# Mutations at the interface of a minibinder and a DUF952 protein

The binder covered a surface of an alphaproteobacterial DUF952 domain-containing protein made up of a valine- and tryptophan-bearing strand, nearby charged side chains, and hydrophobic residues on helices and loops.

Target sequence: MGSLWRDVATQREGSQSLCNAHRGDAKESSRAMLPPDRLTRAIPHGKTMAMILIYKLFRAAEYDALVAAGETAGAPVDLADGYVHFSTGDQVAVTAAKHFAGVGGLKLLAIDADALGDDLKWEVSRGGALFPHLYRKLRVADVVWVRDLPLQDGQHQFDGVTL

Starting binder, a three-helix miniprotein of 69 residues: PSPSVREFVRMFLRNYRYIKENGHEENLDLQRVVLEYRLKEASPEDRPVVEEAMEIFEELAEEIRARQQ

This is the structural model for those sequences.
Amino acid sequence: MGSLWRDVATQREGSQSLCNAHRGDAKESSRAMLPPDRLTRAIPHGKTMAMILIYKLFRAAEYDALVAAGETAGAPVDLADGYVHFSTGDQVAVTAAKHFAGVGGLKLLAIDADALGDDLKWEVSRGGALFPHLYRKLRVADVVWVRDLPLQDGQHQFDGVTL
Amino acid sequence: PSPSVREFVRMFLRNYRYIKENGHEENLDLQRVVLEYRLKEASPEDRPVVEEAMEIFEELAEEIRARQQ
């Protein structure tokens, strides 16, 4: 289960940061030193691989179209503007309140901004703030995760989402 | 291994960790679709790595499904 997986997982750790005794227990239990699966063993414990997440709000039909085609030029507003609009974690709740008030059935998509490369531009928009704009089609492979964004008492619920 | 396959593995491991910690059924469906597209596009040299990622993902999906039973 391949030296490639371990090589990539340990690349930043070189010879220095990897610790096989990270639990701190004495050698009282050798089972505590072994990860439960092969992939966990390849991923260094306690290390953070930070992602810069940006967010897209789609209606269910727009999300379904992305999945079915593997890519999308976006919602109608994205087509009209010529790029796919995103929000940061600090921006997305305001986007929902301003542009999706009362709209049920929304999907919240998280995208790794770093994976988008040079096609992602940060441009001044609403309120003078910088917003992420993608100057290509959004691919399904760009999406890190998706979840339902429930509407409760007229407000979209972001509970349980780390923005 | 090519630079593109190393990038694929890095992205897969990052997504895998997220799903393992925060797994939802819809994310399992999404990741399967992503991997299927990657498999269709993989070079012959890279294809075994993508197939291996599919196997690892399906093990995770079974684990998450079992928790919900």

All structures and binding outcomes here were computed, and none was measured in an assay. Each trial introduced mutations into the template, meaning the best binder so far.

## The target's Trp5 region and the strand around Trp145

When leucine 13 to asparagine and glutamate 26 to arginine were introduced in trial 1, predicted binding declined sharply. Binder Leu13 had rested against target Trp5, Ala9, Leu39 and Ile43, and binder Glu26 had formed a salt bridge with target Lys107. The variant could not be placed reliably. Either a polar amide among hydrophobic groups or a positive charge beside lysine may have been responsible.

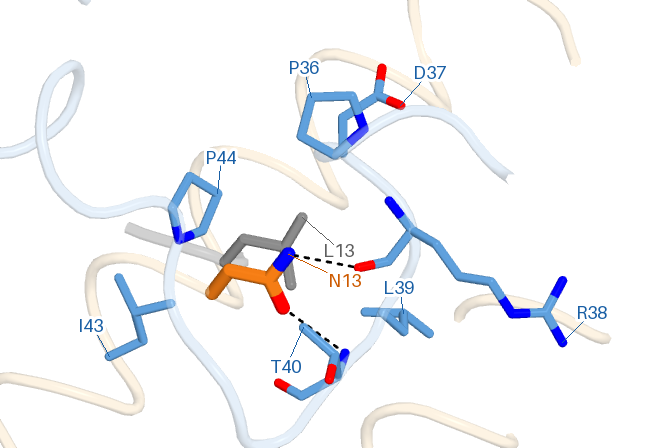
Leucine 13 to asparagine, with the old side chain gray, the new one orange, and target residues, including Leu39 and Ile43, blue. Here and below, any dashes link polar atoms that lie close in one sampled model; the text counts only contacts that most of the models share.

With valine 9 to isoleucine in trial 2, the binder was predicted to hold the target about as firmly. Both side chains contacted target Leu4, Trp5 and Val8, so the extra carbon found no new partner. The template kept valine.

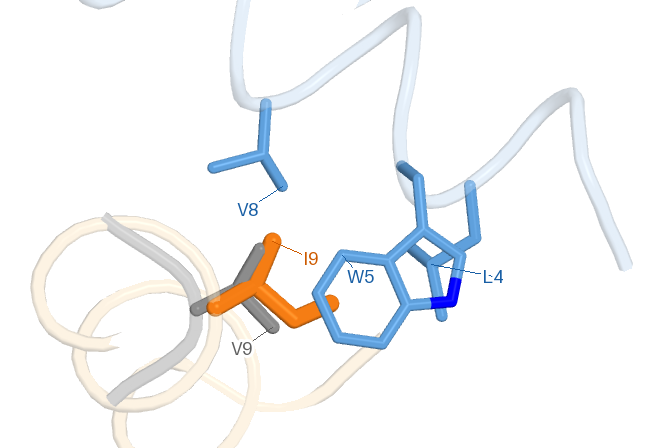
Valine 9 to isoleucine beside target Leu4, Trp5 and Val8.

The effect of methionine 11 to threonine and valine 33 to alanine in trial 3 was to improve predicted binding, and both entered the template. Binder Thr11 gave up methionine's contact with target Ala115, while binder Ala33 only grazed valine's partners, target Val67 and Val140. These reduced contacts did not explain the gain.

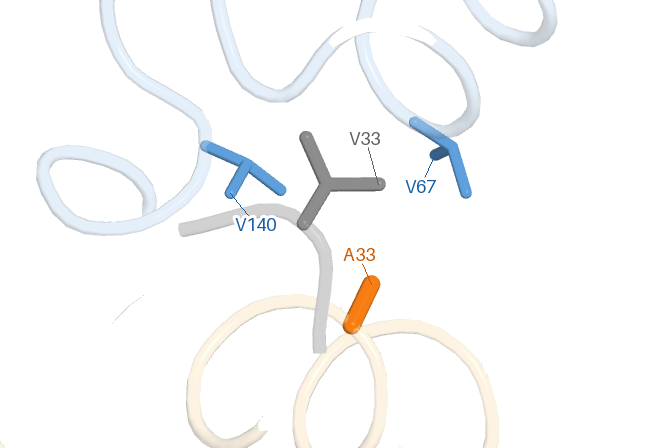
Valine 33 to alanine beside target Val67 and Val140.

When trial 4 introduced phenylalanine 12 to methionine and asparagine 27 to tyrosine, modelled binding fell steeply. Binder Phe12 had lain against target Trp5 and Leu39. Binder Asn27 had touched target Trp145 and hydrogen-bonded to the backbone of target Val146, an arrangement a bulky ring probably could not reproduce. No dependable placement emerged to check this.

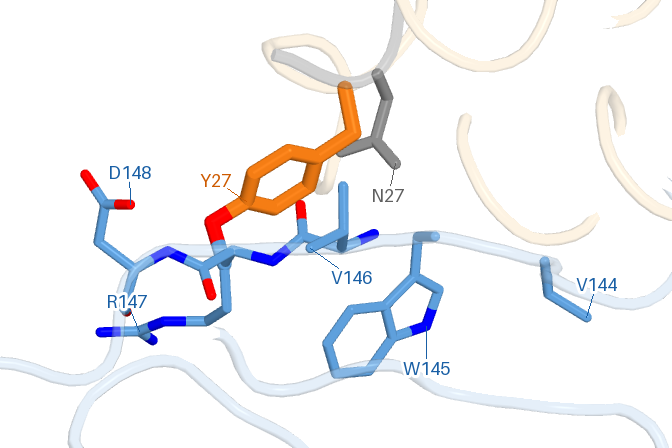
Asparagine 27 to tyrosine beside target Trp145 and Val146.

With asparagine 27 to tryptophan and tyrosine 37 to threonine in trial 5, the binder held the target far less firmly in the prediction. Binder Trp27 still met target Trp145 but lacked the backbone hydrogen bond. Binder Thr37 did not reach tyrosine's partners, target Gly70 and Val140, and the binder shifted. Either loss could have mattered.

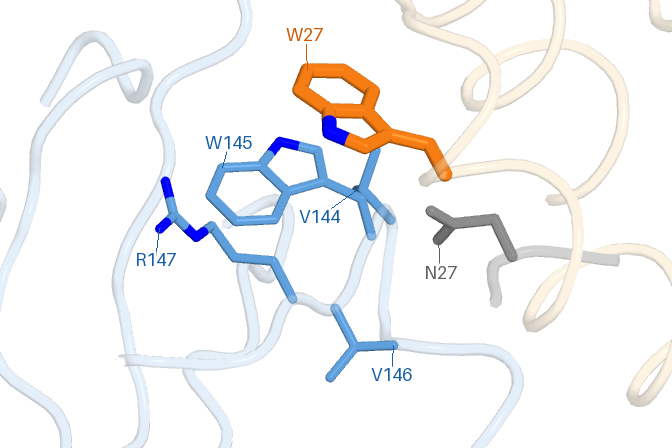
Asparagine 27 to tryptophan beside target Trp145 and Val146.

In trial 6, leucine 13 to methionine with valine 34 to leucine greatly reduced predicted binding. Binder Met13 retained target Trp5 but lost Ala9, Leu39 and Ile43, whereas binder Leu34 stayed on target Val140 and Ala141 as the binder moved. Both mutations preserved hydrophobicity, suggesting that shape also counted.

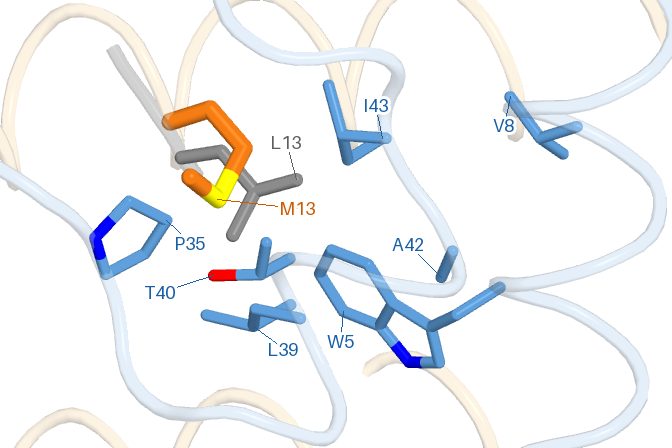
Leucine 13 to methionine beside target Trp5, Leu39 and Ile43.

## The surface around target Asp112, Lys107 and Ala141

When arginine 14 to leucine was introduced in trial 7, predicted binding improved, and the mutation was carried forward. Arginine had contacted target Met51 and Val144 and formed a salt bridge with target Asp112, while leucine kept the Met51 contact. The binder shifted, its Val9 and Phe12 leaving target Trp5 and its Arg10 pairing with target Asp112. That replacement salt bridge may have let position 14 become nonpolar at little cost.

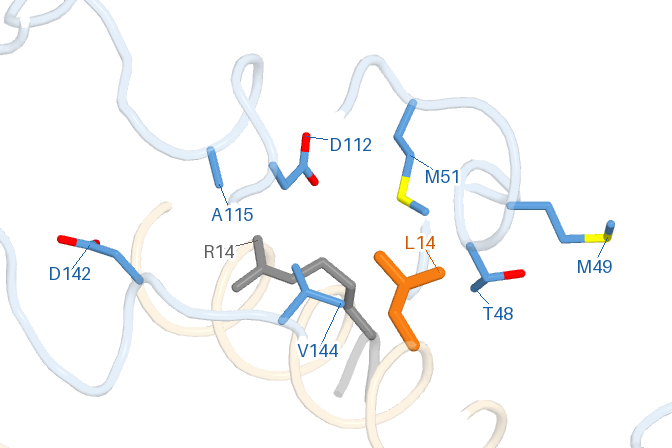
Arginine 14 to leucine beside target Met51, Asp112 and Val144.

With threonine 11 to asparagine and alanine 53 to asparagine in trial 8, the binder's predicted hold weakened. In the template, Thr11 leaned on target Val144 and Ala53 brushed target Leu39. Neither asparagine found a lasting partner, and the binder moved, perhaps because amides suited these nonpolar neighbours poorly.

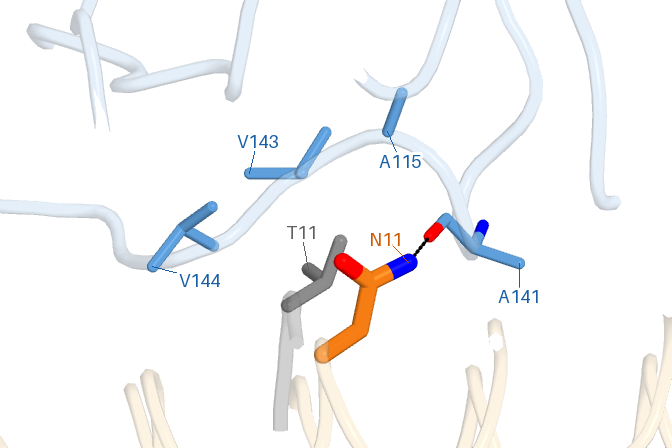
Threonine 11 to asparagine beside target Ala115 and Val144.

Glutamate 21 to glutamine, in trial 9, did essentially nothing to computed binding and was not retained. Neither residue engaged the target steadily, which probably made the charge there unimportant.

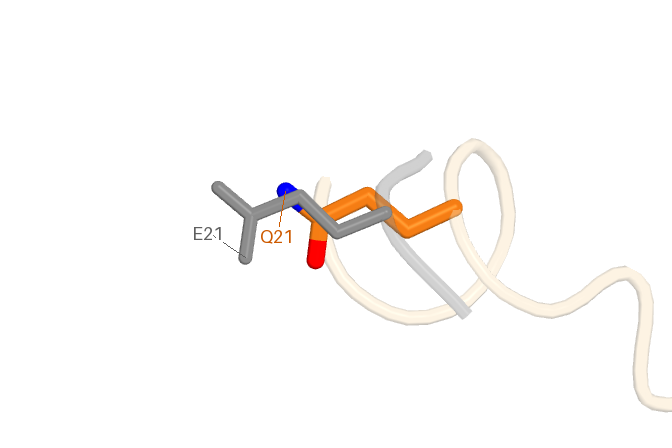
Glutamate 21 to glutamine, with no target residue near enough to draw.

When trial 10 introduced glutamate 26 to alanine and arginine 38 to glutamate, predicted binding dropped sharply. Binder Ala26 lost the salt bridge to target Lys107 and only skimmed target Tyr63 and Val146. Binder Glu38 still touched target Ala141 and removed a like-charge pairing with target Arg139. The binder shifted, and the lost bridge may have outweighed any relief from repulsion.

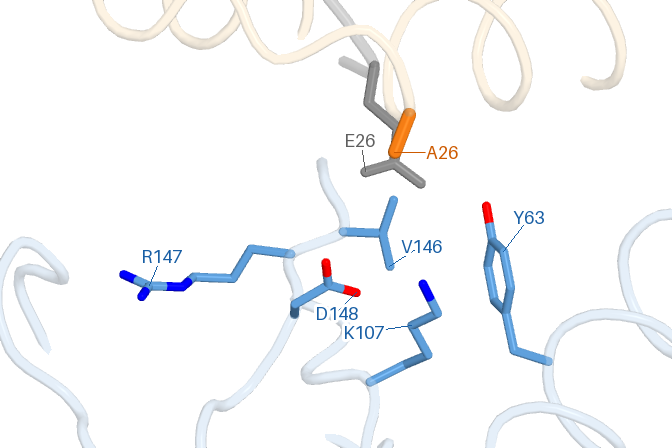
Glutamate 26 to alanine beside target Tyr63, Lys107 and Val146.

With phenylalanine 12 to isoleucine and arginine 38 to lysine in trial 11, the binder was expected to hold less firmly. Binder position 12 exchanged target Leu39 for Trp5, while binder Lys38 remained on target Ala141. Binder Val9 also returned to target Trp5, partly reversing the rearrangement of trial 7.

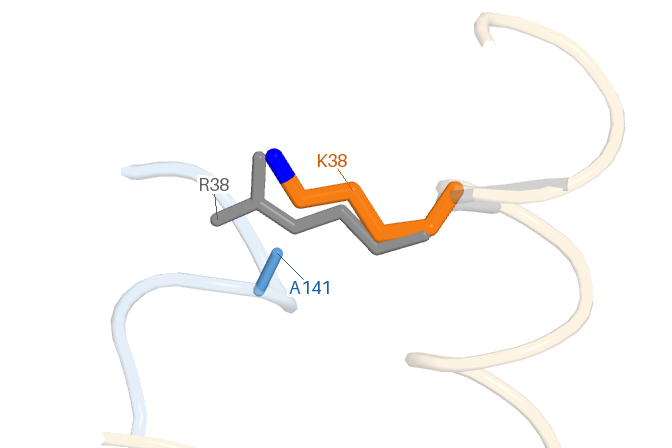
Arginine 38 to lysine beside target Ala141, with the old binder overlaid on the new placement.

The effect of valine 9 to threonine and glutamate 58 to proline in trial 12 was a large reduction in predicted binding. The binder docked differently, with its position 9 moving from target Ala42 to Leu4 and Trp5. Binder position 58 had no stable partner before or after, but proline lacks a backbone amide hydrogen and may have disrupted the third helix.

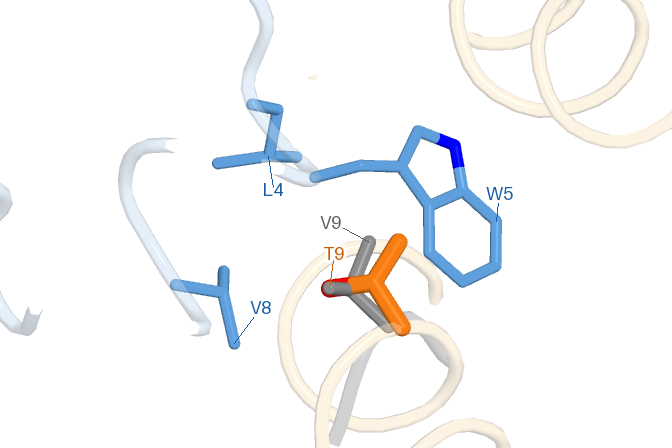
Valine 9 to threonine beside target Leu4, Trp5 and Val8, with the old binder overlaid on the new placement.

## Target Val144 and its surroundings

When asparagine 15 to alanine and arginine 17 to glutamine were introduced in trial 13, modelled binding improved, and both joined the template. Binder Ala15 replaced a hydrogen bond to the backbone of target Val144 with packing against that residue. Binder Gln17 lost arginine's contact with target Met49, and the binder shifted. Alanine's preference for helices may have helped, although neither mutation was tested alone.

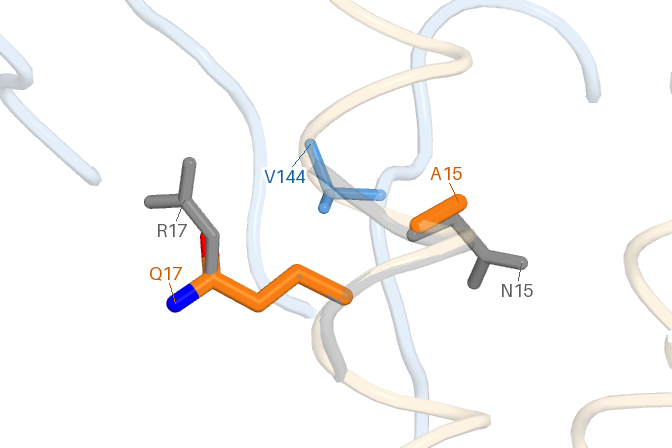
Asparagine 15 to alanine and arginine 17 to glutamine with target Val144, the old binder overlaid on the new placement.

With leucine 14 to phenylalanine and leucine 30 to phenylalanine in trial 14, the predicted hold was far weaker. Binder Phe14 kept target Met51 but lost Asp112 and Val144. Binder Phe30 gained target Tyr63, Val67 and Val140 but lost Trp145. The larger rings may have displaced the binder, whose Glu26 no longer paired with target Lys107.

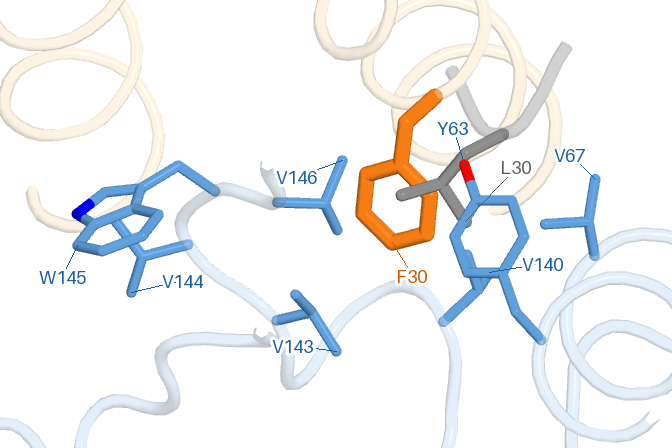
Leucine 30 to phenylalanine beside target Tyr63, Val143, Trp145 and Val146.

In trial 15, glutamate 7 to asparagine with histidine 24 to serine improved predicted binding, and both were kept. Binder Asn7 preserved the contact with target Ala115 while removing a negative charge near target Asp142. Binder position 24 had no persistent contact in either form, and binder Glu41 gained a salt bridge to target Arg139. Reduced repulsion was a plausible but unisolated cause.

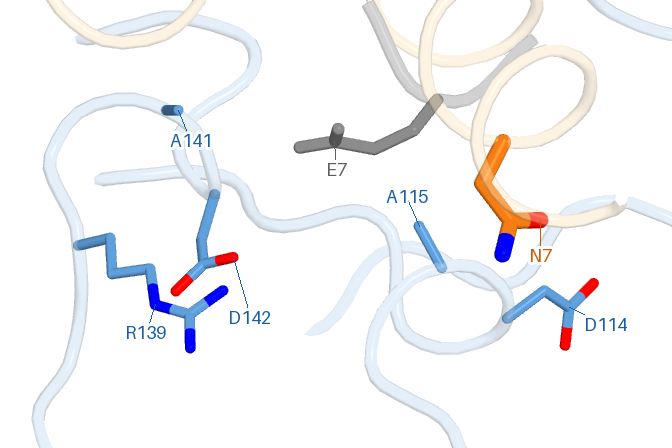
Glutamate 7 to asparagine beside target Ala115 and Asp142.

When glutamine 17 to valine was introduced in trial 16, computed binding held steady. The binder shifted, but neither side chain had a consistent target partner, and the template kept glutamine.

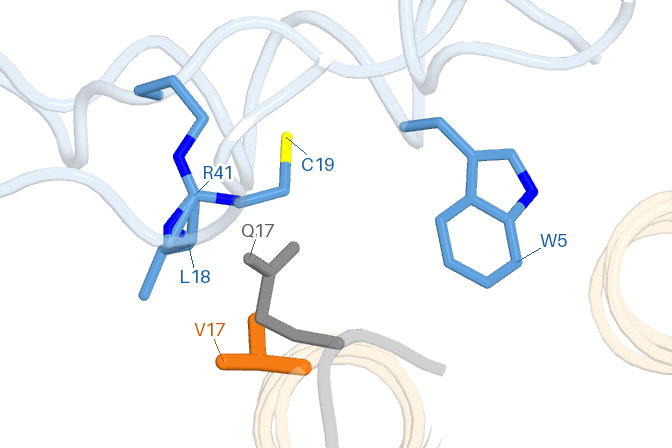
Glutamine 17 to valine with target Trp5, Leu18, Cys19 and Arg41.

With alanine 15 to glycine in trial 17, the binder was predicted to hold about as firmly, and alanine stayed. Glycine made only marginal contact with target Val144, suggesting that packing by alanine's methyl group contributed little.

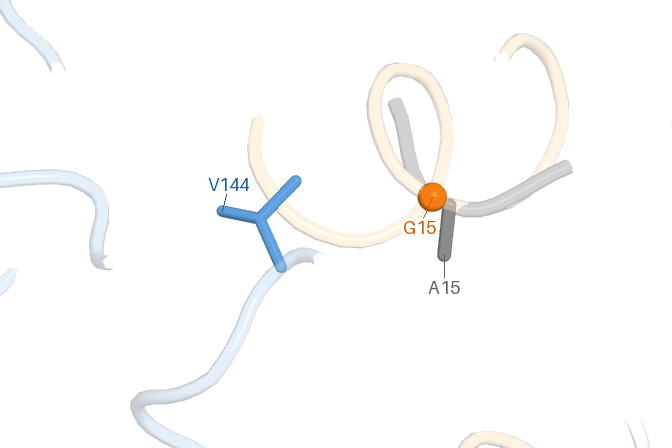
Alanine 15 to glycine beside target Val144.

The effect of leucine 30 to methionine and tyrosine 37 to phenylalanine in trial 18 was to reduce predicted binding. Binder Met30 kept target Val143, Trp145 and Val146 and added Tyr63 and Val140. Binder Phe37 retained target Gly70 but lost Arg139, Val140 and Ala141 as the binder moved. Tyrosine's hydroxyl or leucine's branched shape may have helped seat the second helix.

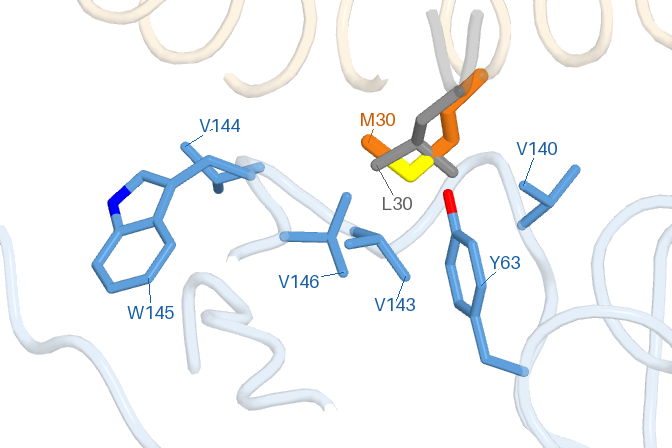
Leucine 30 to methionine beside target Tyr63, Val140 and Trp145.

When trial 19 introduced leucine 14 to valine and tyrosine 18 to alanine, predicted binding declined. Binder position 14 traded target Asp112 for Met51 and Val144. Binder Ala18 scarcely reached target Trp145, where tyrosine had rested, and binder Asn27 also lost that contact as the binder shifted. Uncovering the tryptophan may have been costly.

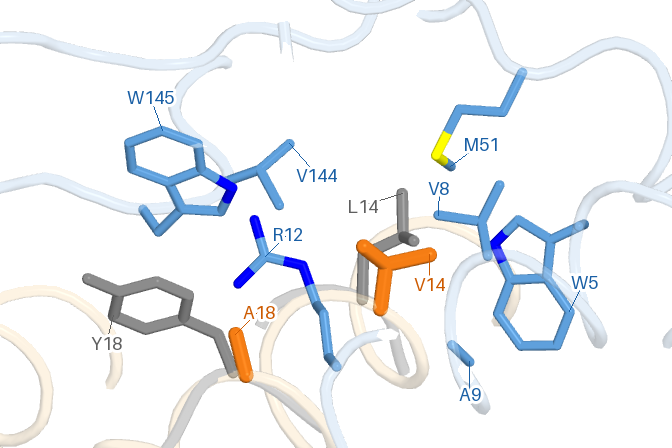
Leucine 14 to valine and tyrosine 18 to alanine beside target Met51, Val144 and Trp145.

## The interface as a whole

The best design was the template established in trial 15, which had a confidently modelled interface and far better predicted binding than the start. Its mutations left it with Asn7, Thr11, Leu14, Ala15, Gln17, Ser24 and Ala33.

Final sequence: PSPSVRNFVRTFLLAYQYIKENGSEENLDLQRAVLEYRLKEASPEDRPVVEEAMEIFEELAEEIRARQQ

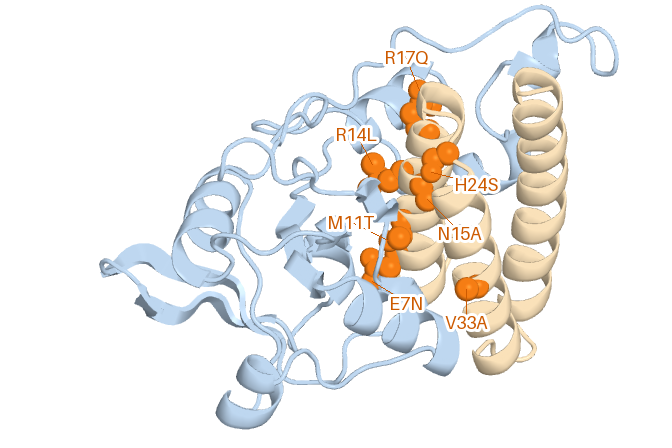
The final complex, with the target pale blue, the binder pale orange, and side chains that differ from the start as orange spheres.

The predictions favored a binder that covered the target from Val140 to Val146 with well-fitted side chains. This meant an aromatic residue at binder position 18 against target Trp145, a small amide at 27 bonding to the strand backbone, leucine at 30, valine at 34 and tyrosine at 37. Leucine was also favored at binder position 13, against target Trp5 and Ile43, and at 14, the only site where a lone mutation gave a gain. Around this core, the preferred design paired binder Glu26 with target Lys107, binder Arg10 and Thr11 with target Asp112, and binder Glu41 with target Arg139, and left binder position 7 neutral.

The predictions disfavored large rings at binder positions 14, 27 and 30, a polar residue at 13, a small one at 18 or 37, loss of the acid at 26, and proline in the third helix. Each of these cautions came from paired mutations, so the individual contributions remained inferences.